# Reworking a nanobody against a bacterial exonuclease domain, edit by edit

The target is an exonuclease domain-containing protein from an unclassified member of the Verrucomicrobiota, and the sequence used may be just one domain of it. Exonucleases trim nucleic acids from their ends.

Target sequence: MDFTAIDFETANCARGSICAVGLVRVENGKTVATLNTLVDPRADFDRRCMSVHGITPDDVRGAPTFPEVWQKMRPFLYDNVVAHNAAFDMSCLHAALAEYRPPDAGEFDYICTLSISRRLRGRGGNRLDELARALGIGGFRHHDAYEDAAVCAEIFKIFETRTNVNAFKKRFFPPF

The binder is a nanobody, a single antibody domain that usually makes contact through three loops, CDR1 to CDR3.

Starting binder sequence: EVQLVESGGGLVQAGGSLRLSCVASGILDEKYLMAWYRQPPGNERDWVATIARDVTLYADSVKGRFTVSRDNAKNTLYLQMNSLEPEDTATYYCWDSRNKIWGQGTLVTVSS

Here is the predicted structure of the unmutated complex.
């Protein structure tokens, strides 16, 4: 199917504190667009978050804010959006849209690759890096929003051949 | 029944410019993305640039040199290519998301 894989990194425990966005649009099995950008969350960074993704306040100095990044993302959030542990990414998007209130946010369907993985493989070994390794997807070495989105896209293509992924569809509703 | 026809390819020296066109036989709908790809000799097709609504995205290798645009009144997608390099030599194809179709391609050769 056609889909957009996304991944967010957050600066702190607030879901709206997005500091990086990765996006991969896939159509007819091929990448047709990518977005890889840092985001200035205009918020403090937690040490725990920095230890996970390595993004610091200095890295985001001069980066676009979420309203600016949203303008680049919004035309790709249609048909199906895909994320690993999508409840997290949807909560981040929901909170960021509630805070910034960009001019055009809409509904879309989404699918969680973690939910599919748990159905097919059980409870263990379903983290993105574990799953990529188990599926023979190479070189997943850096916690980077774009690389995570790209790996998630490859995983989803594999899952499309193994199960009815449409059975996992949920719907995103913007906060307003 | 919808067809895409690319044109504007040719031979150009490094540092030169070309403008590619892709004319659709049907109405272009800004709701659906369109993209440019390129296939270097003996290689796979690589994504180059995409336009979706008013948003443009580019492969890192062409950022700042290439500009994608479209004219919905003319059912035409454009790729303005500036500061061309020999590694830009390829057959260039357009992709229409609505109809899931490719054009036939136009050859761009950049000489050193």
């Amino acid at each position: 199917m056609d889909f957009t894989a996304i991944d967010f990194e957050t600066a702190n425990c607030a879901r709206g504190s997005i500091c990086a966005v990765g996006l991969v649009r896939v159509e007819n099995g091929k990448t047709v667009a990518t977005l890889n950008t840092l985001v200035d969350p205009r918020a403090d960074f937690d040490r725990r978050c920095m230890s996970v993704h390595g993004i610091t306040p200095d890295d985001v100095r001069g980066a676009p804010t979420f309203p600016e990044v949203w303008q680049k993302m919004r035309p790709f959030l249609y048909d199906n959006v895909v994320a690993h542990n999508a409840a997290f990414d949807m909560s981040c998007l929901h909170a960021a849209l509630a805070e910034y209130r960009p001019p055009d946010a809409g509904e879309f369907d989404y699918i969680c690759t973690l939910s599919i993985s748990r159905r097919l493989r059980g409870r263990g070994g379903n983290r993105l890096d574990e799953l990529a390794r188990a599926l023979g997807i190479g070189g997943f070495r850096h916690h980077d929003a774009y690389e995570d989105a790209a790996v998630c896209a490859e995983i989803f293509k594999i899952f499309e051949t193994r199960t009815n992924v449409n059975a996992f569809k949920k719907r995103f509703f913007p906060p307003f | 029944e919808v067809q895409l026809v690319e044109s504007g390819g040719g031979l150009v020296q490094a540092g030169g410019s070309l403008r590619l066109s892709c004319v659709a036989s049907g109405i272009l709908d800004e709701k659906y993305l369109m993209a440019w790809y390129r296939q270097p000799p003996g290689n796979e097709r690589d994504w180059v640039a995409t336009i979706a609504r008013d948003v443009t995205l580019y492969a890192d290798s062409v950022k700042g040199r290439f500009t994608v645009s479209r004219d919905n009144a003319k059912n035409t997608l454009y790729l303005q290519m500036n500061s061309l390099e020999p590694e830009d030599t390829a057959t260039y194809y357009c992709w229409d998301s609505r109809n899931k179709i490719w054009g036939q391609g136009t050859l761009v050769t950049v000489s050193s």

Every structure and binding outcome here was computed from predicted interfaces; nothing was measured in the lab.

Residues are numbered straight along each chain. The starting nanobody was modelled against a target strand running from Lys30 to Thr34 and the nearby helix stretch from Lys72 to Phe76. Val32 and Phe76 offered greasy surface, Arg74 a positive charge, and Glu27 a negative one. In the binder, Leu33 (CDR1) packed against Glu27, Val32 and Phe76, while CDR2 covered the helix and CDR3 reached Glu27, Asn28 and Asp2.

Each mutant below was compared with the parent, meaning the best design at that point.

## Arg53→Asn/Asp54→Thr

Once Arg53→Asn/Asp54→Thr was made, the binder was predicted to grip the target more loosely than the parent did. Both residues sit in CDR2, facing the helix. In the parent, Asp54 formed a salt bridge with the target's Arg74, while Arg53 only brushed that residue. The mutant's modelled placement was too uncertain to read new contacts from. Threonine carries no charge, so losing the salt bridge probably contributed, though the edits were not separated. The parent stayed.

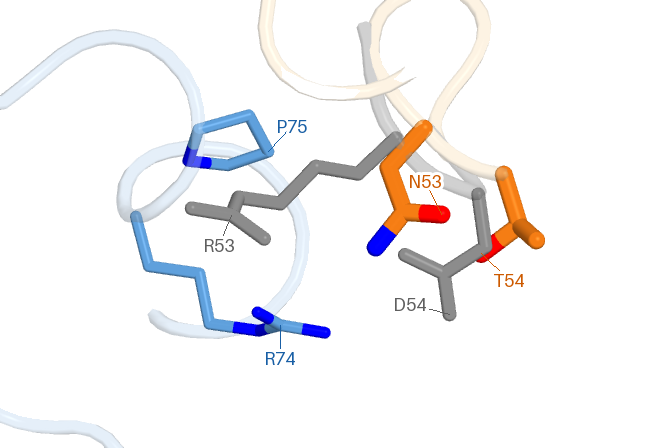
Close-up of Arg53→Asn/Asp54→Thr, with the old side chains gray, the new ones orange, and target residues Arg74 and Pro75 blue. Each close-up shows one of several predicted models, with close polar atoms joined by dashes; the discussion ignores those that don't recur across predictions.

## Thr50→Ile/Ser97→Asp

Thr50→Ile/Ser97→Asp against this exonuclease: strongly unfavorable, by prediction. Thr50, at the start of CDR2, had hydrogen-bonded to the backbone of target Val32 and packed on Ala33 and Phe76. Ser97, in CDR3, had hydrogen-bonded to Glu27. Neither new residue had a dependable modelled position. One likely problem was Asp97, which would bring a negative charge toward the already negative Glu27. The mutant was dropped, with the share of each edit unknown.

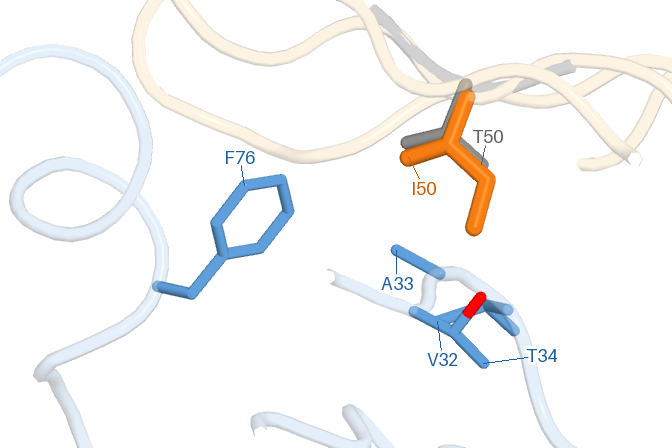
Close-up of Thr50→Ile laid onto the parent's pose, with target residues Val32, Ala33, Thr34 and Phe76.

## Ala52→Val/Ser97→Gly

Ala52→Val/Ser97→Gly, compared with the parent, was predicted to reduce affinity for the target. Here the model did show contacts. Ala52, in CDR2, packed on target Pro75 and Phe76, and Val52 kept both. At position 97, serine's hydrogen bond to Glu27 disappeared, leaving glycine with only marginal contact. Glycine has no side chain to form that bond, so its loss is the more visible suspect, although a subtler cost from valine can't be excluded. The parent was kept.

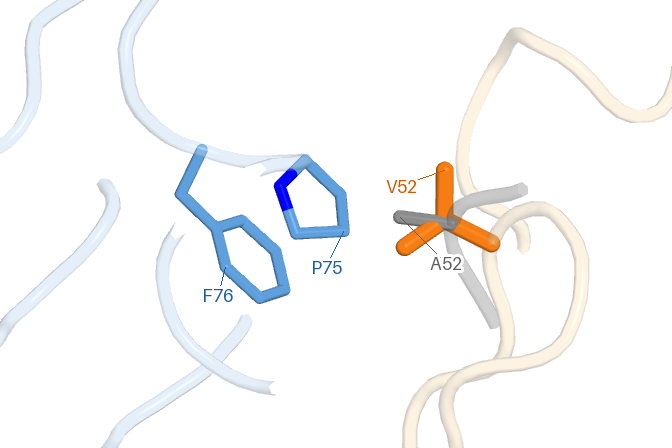
Close-up of Ala52→Val beside target residues Pro75 and Phe76.

## Leu33→Asn/Leu57→Ile

In the Leu33→Asn/Leu57→Ile mutant, the binder's predicted hold on the target was much weaker. Leu33 had packed on Glu27, Val32 and Phe76 from CDR1, and Leu57 had packed on Phe76 from the far end of CDR2. Neither replacement could be placed reliably. Asparagine is polar, which probably suited the greasy Val32 and Phe76 poorly. Leucine to isoleucine is a gentler change, but its effect was not isolated. Neither edit was carried forward.

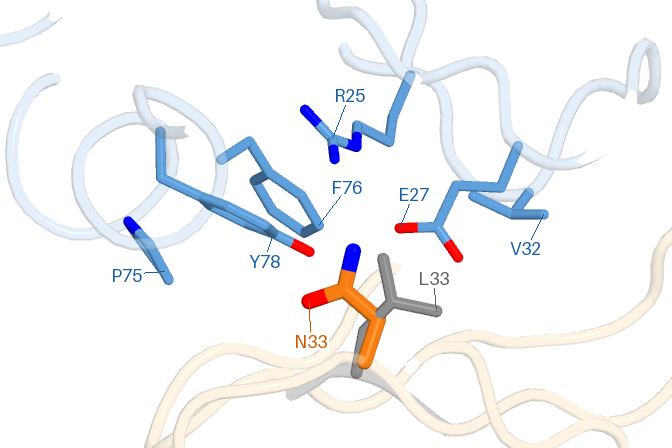
Close-up of Leu33→Asn laid onto the parent's pose, with target residues Arg25, Glu27, Val32, Pro75, Phe76 and Tyr78.

## Met34→Asn/Ser97→Gly

Carrying Met34→Asn/Ser97→Gly, the binder was predicted to attach to the target less firmly. Met34 sits in CDR1 but had no steady contact with the target, whereas Ser97 held its hydrogen bond to Glu27. The mutant's interface was not modelled with confidence. Removing the serine side chain would remove that bond, a plausible part of the loss. What Asn34 did is unclear, since the contacts say nothing about it. The parent remained in place.

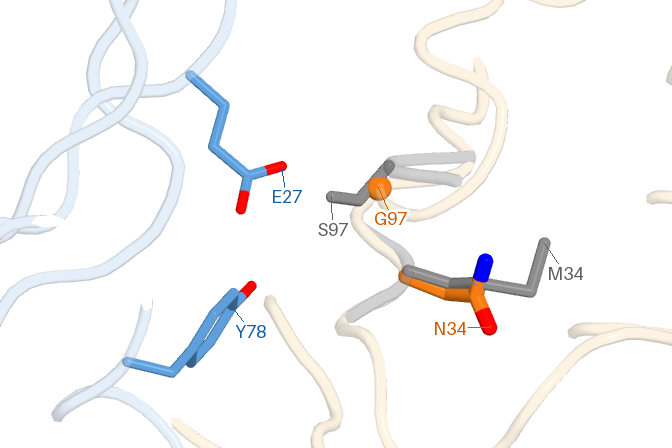
Close-up of Ser97→Gly and Met34→Asn, with target residues Glu27 and Tyr78.

## Leu33→Arg/Ala52→Ile

Once Leu33→Arg/Ala52→Ile was made, the binder was predicted to grip the target far more loosely than the parent did. Leu33 had filled the spot by Glu27, Val32 and Phe76; Ala52 had rested on Pro75 and Phe76. No trustworthy new contacts emerged for either position. Arginine might look attractive beside the negative Glu27, but it probably paid for placing a charge against Val32 and Phe76. Isoleucine's larger bulk may also have mattered. The mutant was set aside.

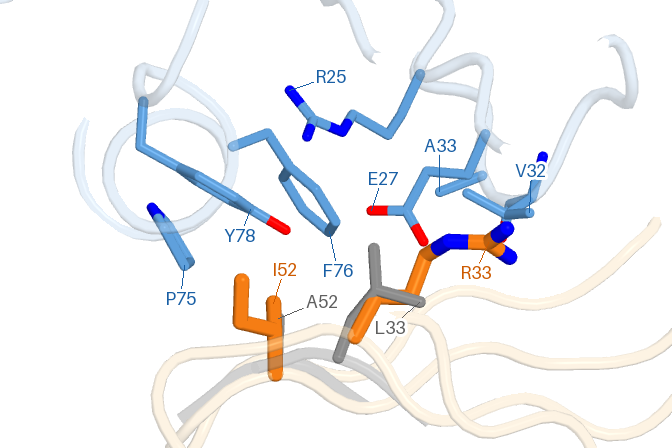
Close-up of Leu33→Arg and Ala52→Ile laid onto the parent's pose, with target residues Arg25, Glu27, Val32, Ala33, Pro75, Phe76 and Tyr78.

## Asp54→Ser/Val55→Ser

Asp54→Ser/Val55→Ser against the exonuclease: unfavorable, again as a prediction. These CDR2 neighbors did different jobs in the parent. Asp54 paired with the positive Arg74, and Val55 packed on Lys72 and Pro75. The model gave no firm placement for the two serines. Serine is uncharged and smaller than valine, so it could replace neither the salt bridge nor all of the packing. The pair was tested together, so the damage can't be divided, and the parent stayed.

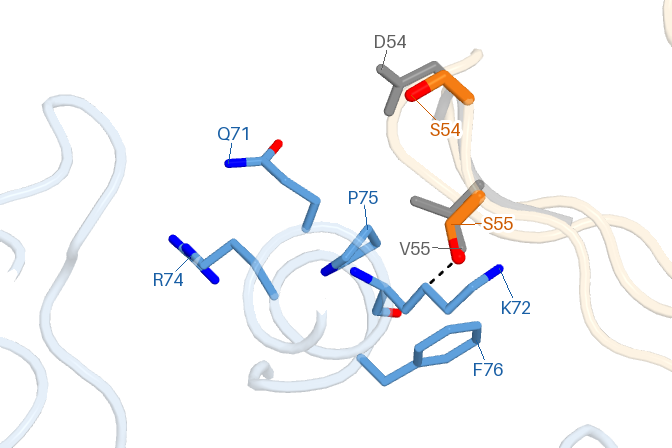
Close-up of Val55→Ser and Asp54→Ser, with target residues Gln71, Lys72, Arg74, Pro75 and Phe76.

## Leu33→Phe/Arg53→Gly

Leu33→Phe/Arg53→Gly, compared with the parent, was predicted to reduce affinity for the target greatly. Leu33 had packed on Glu27, Val32 and Phe76, while Arg53 had made only slight contact with Arg74. The mutant had no well-defined modelled interface. Phenylalanine is still greasy, so polarity does not account for this result, and the parent contacts give no clear reason for it. It shows only that this pair failed in this parent, not that either residue is unsuitable by itself. Neither was kept.

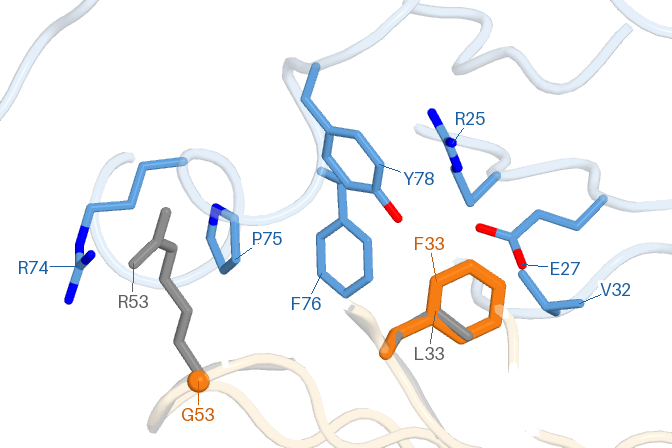
Close-up of Leu33→Phe and Arg53→Gly laid onto the parent's pose, with target residues Arg25, Glu27, Val32, Arg74, Pro75, Phe76 and Tyr78.

## Leu33→Gly/Ser97→Gly

In the Leu33→Gly/Ser97→Gly mutant, the binder's hold on the target was predicted to be far weaker. The parent used Leu33 to cover Glu27, Val32 and Phe76, and Ser97 to hydrogen-bond with Glu27. The modelled pose became unreliable. The likely explanation is simple: two glycines removed two side chains that had both been touching the target. The result does not show which one mattered more. The parent carried on unchanged.

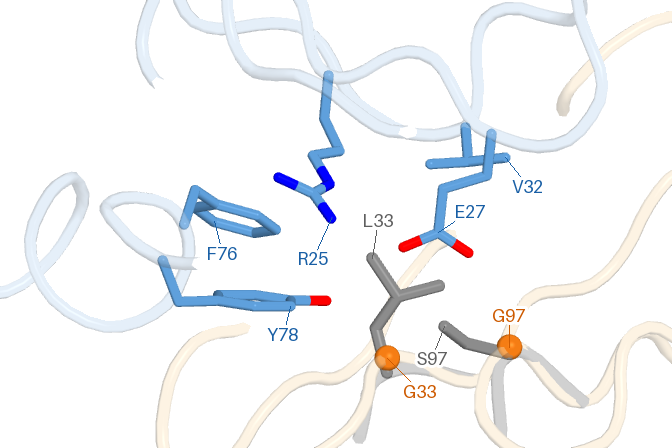
Close-up of Leu33→Gly and Ser97→Gly laid onto the parent's pose, with target residues Arg25, Glu27, Val32, Phe76 and Tyr78.

## Leu33→Lys/Arg53→Leu

Carrying Leu33→Lys/Arg53→Leu, the binder was predicted to attach to the target much less firmly. Leu33 had its packing on Glu27, Val32 and Phe76 to lose; Arg53 had little more than a graze against Arg74. Neither new side chain settled into a credible position. As with arginine earlier, a positive charge at 33 probably fitted poorly against Val32 and Phe76, even with Glu27 nearby. The contribution of Leu53 is unknown. The mutant was not adopted.

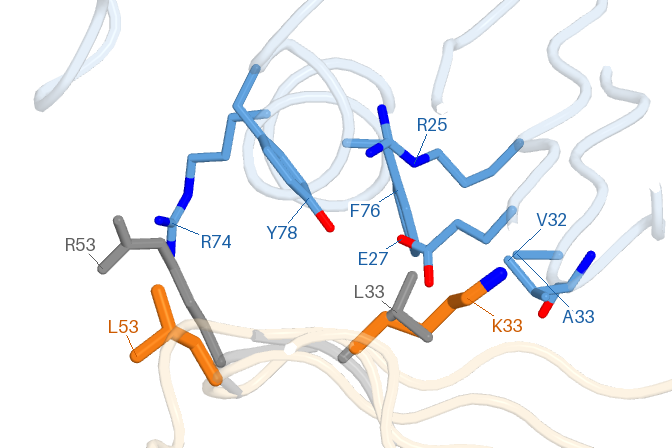
Close-up of Leu33→Lys and Arg53→Leu laid onto the parent's pose, with target residues Arg25, Glu27, Val32, Ala33, Arg74, Phe76 and Tyr78.

## Leu33→Tyr/Leu57→Phe

Once Leu33→Tyr/Leu57→Phe was made, the binder was predicted to grip the target far more tightly than the parent did. Tyr33 kept leucine's contacts with Glu27, Val32 and Phe76, added packing on Arg25 and Tyr78, and hydrogen-bonded to Glu27. Phe57 kept Phe76 and added Ala33 and Thr34.

The whole pose shifted too. Binder Lys31 now packed on Asp104 and Tyr32 on Tyr78. Tyr37 moved its hydrogen bond from the backbone of Thr31 to that of Glu27 and stopped packing on Val32, while Trp47 lost its hydrogen bond to the Val32 backbone. Larger aromatic side chains probably covered more of the surface, but the gain belongs to the pair. Both edits were carried forward in a new parent.

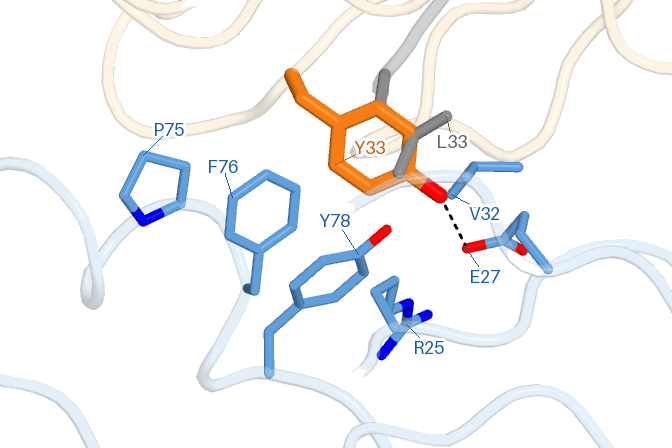
Close-up of Leu33→Tyr, with target residues Arg25, Glu27, Val32, Pro75, Phe76 and Tyr78.

## Lys31→Phe/Tyr33→Phe

Lys31→Phe/Tyr33→Phe against the exonuclease: favorable, the model predicted. Both positions are in CDR1. Phe31 still packed on Asp104, as Lys31 had. Phe33 held all of Tyr33's packing, on Arg25, Glu27, Val32, Phe76 and Tyr78, but gave up the hydrogen bond to Glu27. Trp95, in CDR3, now hydrogen-bonded to Glu27 and packed on Asn28. That new bond may have offset the lost one, though the contacts don't show which edit helped. Both became part of the parent.

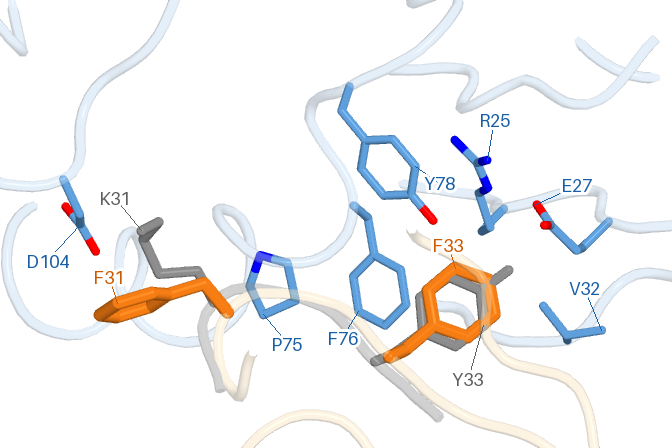
Close-up of Tyr33→Phe and Lys31→Phe, with target residues Arg25, Glu27, Val32, Pro75, Phe76, Tyr78 and Asp104.

## Phe31→Val/Phe33→Glu

Phe31→Val/Phe33→Glu, compared with the new parent, was predicted to reduce affinity for the target severely. Phe31 had packed on Asp104, and Phe33 had spanned Arg25, Glu27, Val32, Phe76 and Tyr78. The mutant lost any clear modelled placement. Glutamate at 33 probably hurt by putting a charge where a broad greasy ring had been, with Arg25 nearby evidently not enough to compensate. Valine is also smaller than phenylalanine, and its share was not isolated. Both phenylalanines stayed.

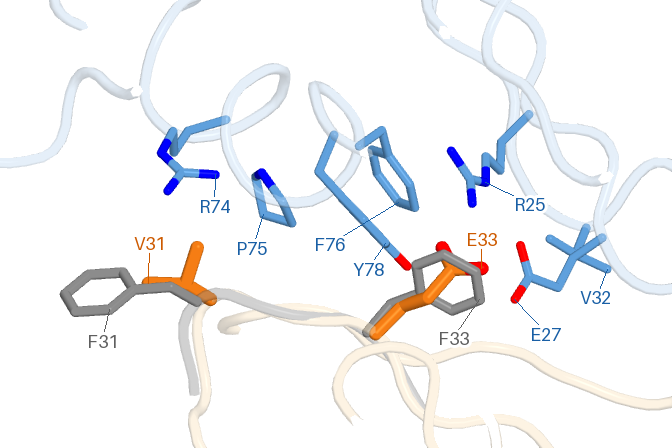
Close-up of Phe33→Glu and Phe31→Val laid onto the parent's pose, with target residues Arg25, Glu27, Val32, Arg74, Pro75, Phe76 and Tyr78.

## Ser97→Leu/Arg98→Leu

In the Ser97→Leu/Arg98→Leu mutant, the binder's hold on the target was predicted to be much weaker. In this parent, CDR3's Ser97 hydrogen-bonded to target Tyr78 rather than Glu27, and Arg98 only skimmed Tyr78. The model could not place either leucine convincingly. Leucine's side chain cannot hydrogen-bond, so the lost link to Tyr78 is a reasonable suspect. Whether removing Arg98's charge also did harm remains open. Neither leucine was retained.

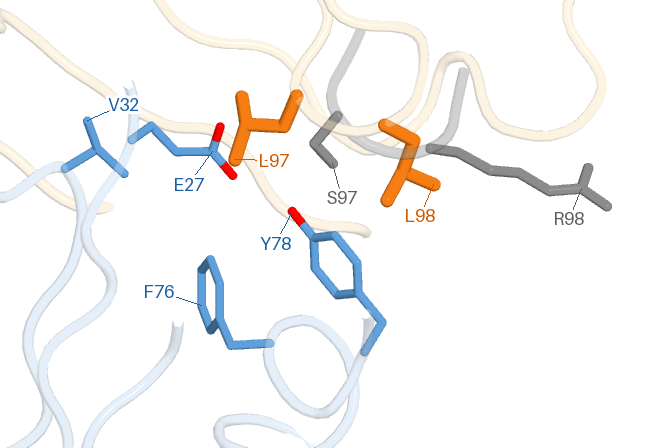
Close-up of Ser97→Leu and Arg98→Leu, with target residues Glu27, Val32, Phe76 and Tyr78.

## Phe33→Glu/Ser97→Pro

Carrying Phe33→Glu/Ser97→Pro, the binder was predicted to attach to the target far less firmly. Phe33 had its broad packing around Val32, Phe76 and Tyr78, and Ser97 its hydrogen bond to Tyr78. No dependable interface was modelled afterward. This was a second poor result for a mutant with Glu33, again consistent with a charge being a bad match for the greasy part of the site. Pro97 changed at the same time, so the evidence is suggestive rather than clean. The parent was retained.

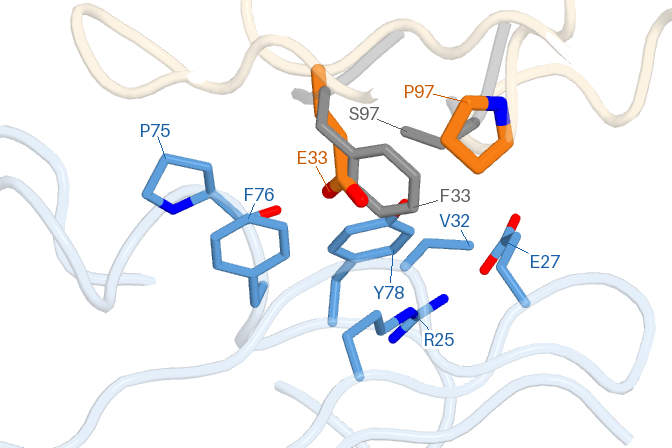
Close-up of Phe33→Glu and Ser97→Pro laid onto the parent's pose, with target residues Arg25, Glu27, Val32, Pro75, Phe76 and Tyr78.

## Tyr32→Trp/Thr50→Glu

Once Tyr32→Trp/Thr50→Glu was made, the binder was predicted to grip the target far more loosely than the parent did. Tyr32, in CDR1, had packed on target Tyr78, and Thr50, in CDR2, had hydrogen-bonded to the Val32 backbone. The modelled pose was no longer credible. Tryptophan is at least still aromatic; glutamate is both larger than threonine and charged, which makes it the likelier culprit, though this is unproven. The parent was left as it was.

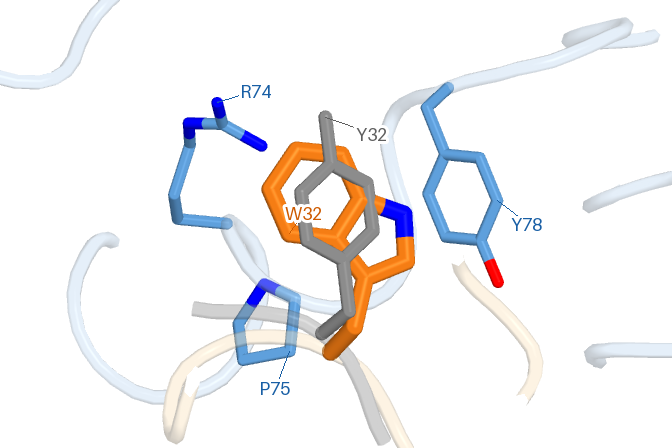
Close-up of Tyr32→Trp laid onto the parent's pose, with target residues Arg74, Pro75 and Tyr78.

## The best design

The best design was therefore the Lys31→Phe/Tyr33→Phe mutant. It differed from the start at three positions, with phenylalanine at 31, 33 and 57, and was predicted to bind far more strongly than the starting nanobody.

Best binder sequence: EVQLVESGGGLVQAGGSLRLSCVASGILDEFYFMAWYRQPPGNERDWVATIARDVTFYADSVKGRFTVSRDNAKNTLYLQMNSLEPEDTATYYCWDSRNKIWGQGTLVTVSS

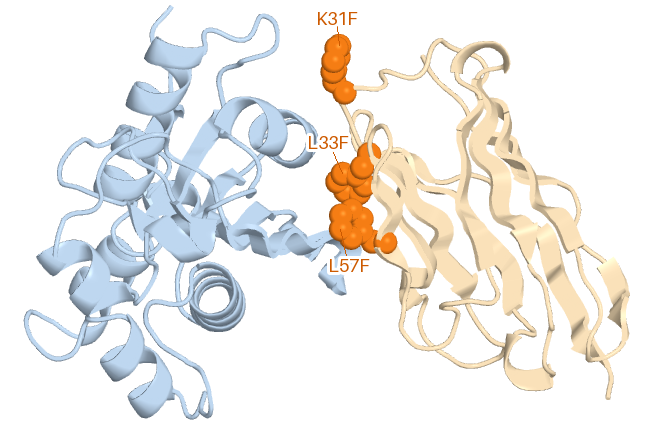
The whole final complex, with the target pale blue, the binder pale orange, and the side chains that differ from the start shown as orange spheres.

## What this target wants from a binder

The predictions favored a broad aromatic side chain at position 33, lying over Val32, Phe76, Tyr78, Arg25 and Glu27. Tyrosine and phenylalanine both appeared there in improved designs. Asparagine, glycine, arginine, lysine and glutamate all appeared in losing pairs, so polar, charged or missing side chains are best avoided. Context still counts: Phe33 also appeared in a losing pair, alongside Gly53 in the original parent.

Phenylalanine suited position 57, against Ala33, Thr34 and Phe76, and position 31, beside Asp104. Each arrived with a partner edit, so neither has been credited alone.

Keeping Ser97 looks wise. Aspartate, glycine, leucine and proline there all came with losses, and its small hydrogen-bonding side chain was modelled on Glu27 at first and on Tyr78 later. Thr50 is similar: its bond to the Val32 backbone persisted in the final design, and mutants with isoleucine or glutamate did badly.

On the helix side, small Ala52 packed on Pro75 and Phe76, and Val55 packed on Lys72. Arg53 became busier in the final model, contacting Gln71, Arg74 and Pro75 and pairing with Asp104, so it is worth preserving. Asp54 paired with Arg74 in the starting design, but that contact was absent from the final one, so its value there is less certain.

Charges did seem useful at the edges. In the final model, binder Glu44 and Asp46 paired with Lys30, and Lys100 paired with Asp2, Glu27 and Asp79, despite sitting near the like-charged Arg25. None of these three was varied, so their importance is inferred from contacts alone. Overall, the predictions favor aromatic side chains over the greasy center, small hydrogen-bonding residues at 50 and 97, and charges kept to the rim, where they have opposite partners.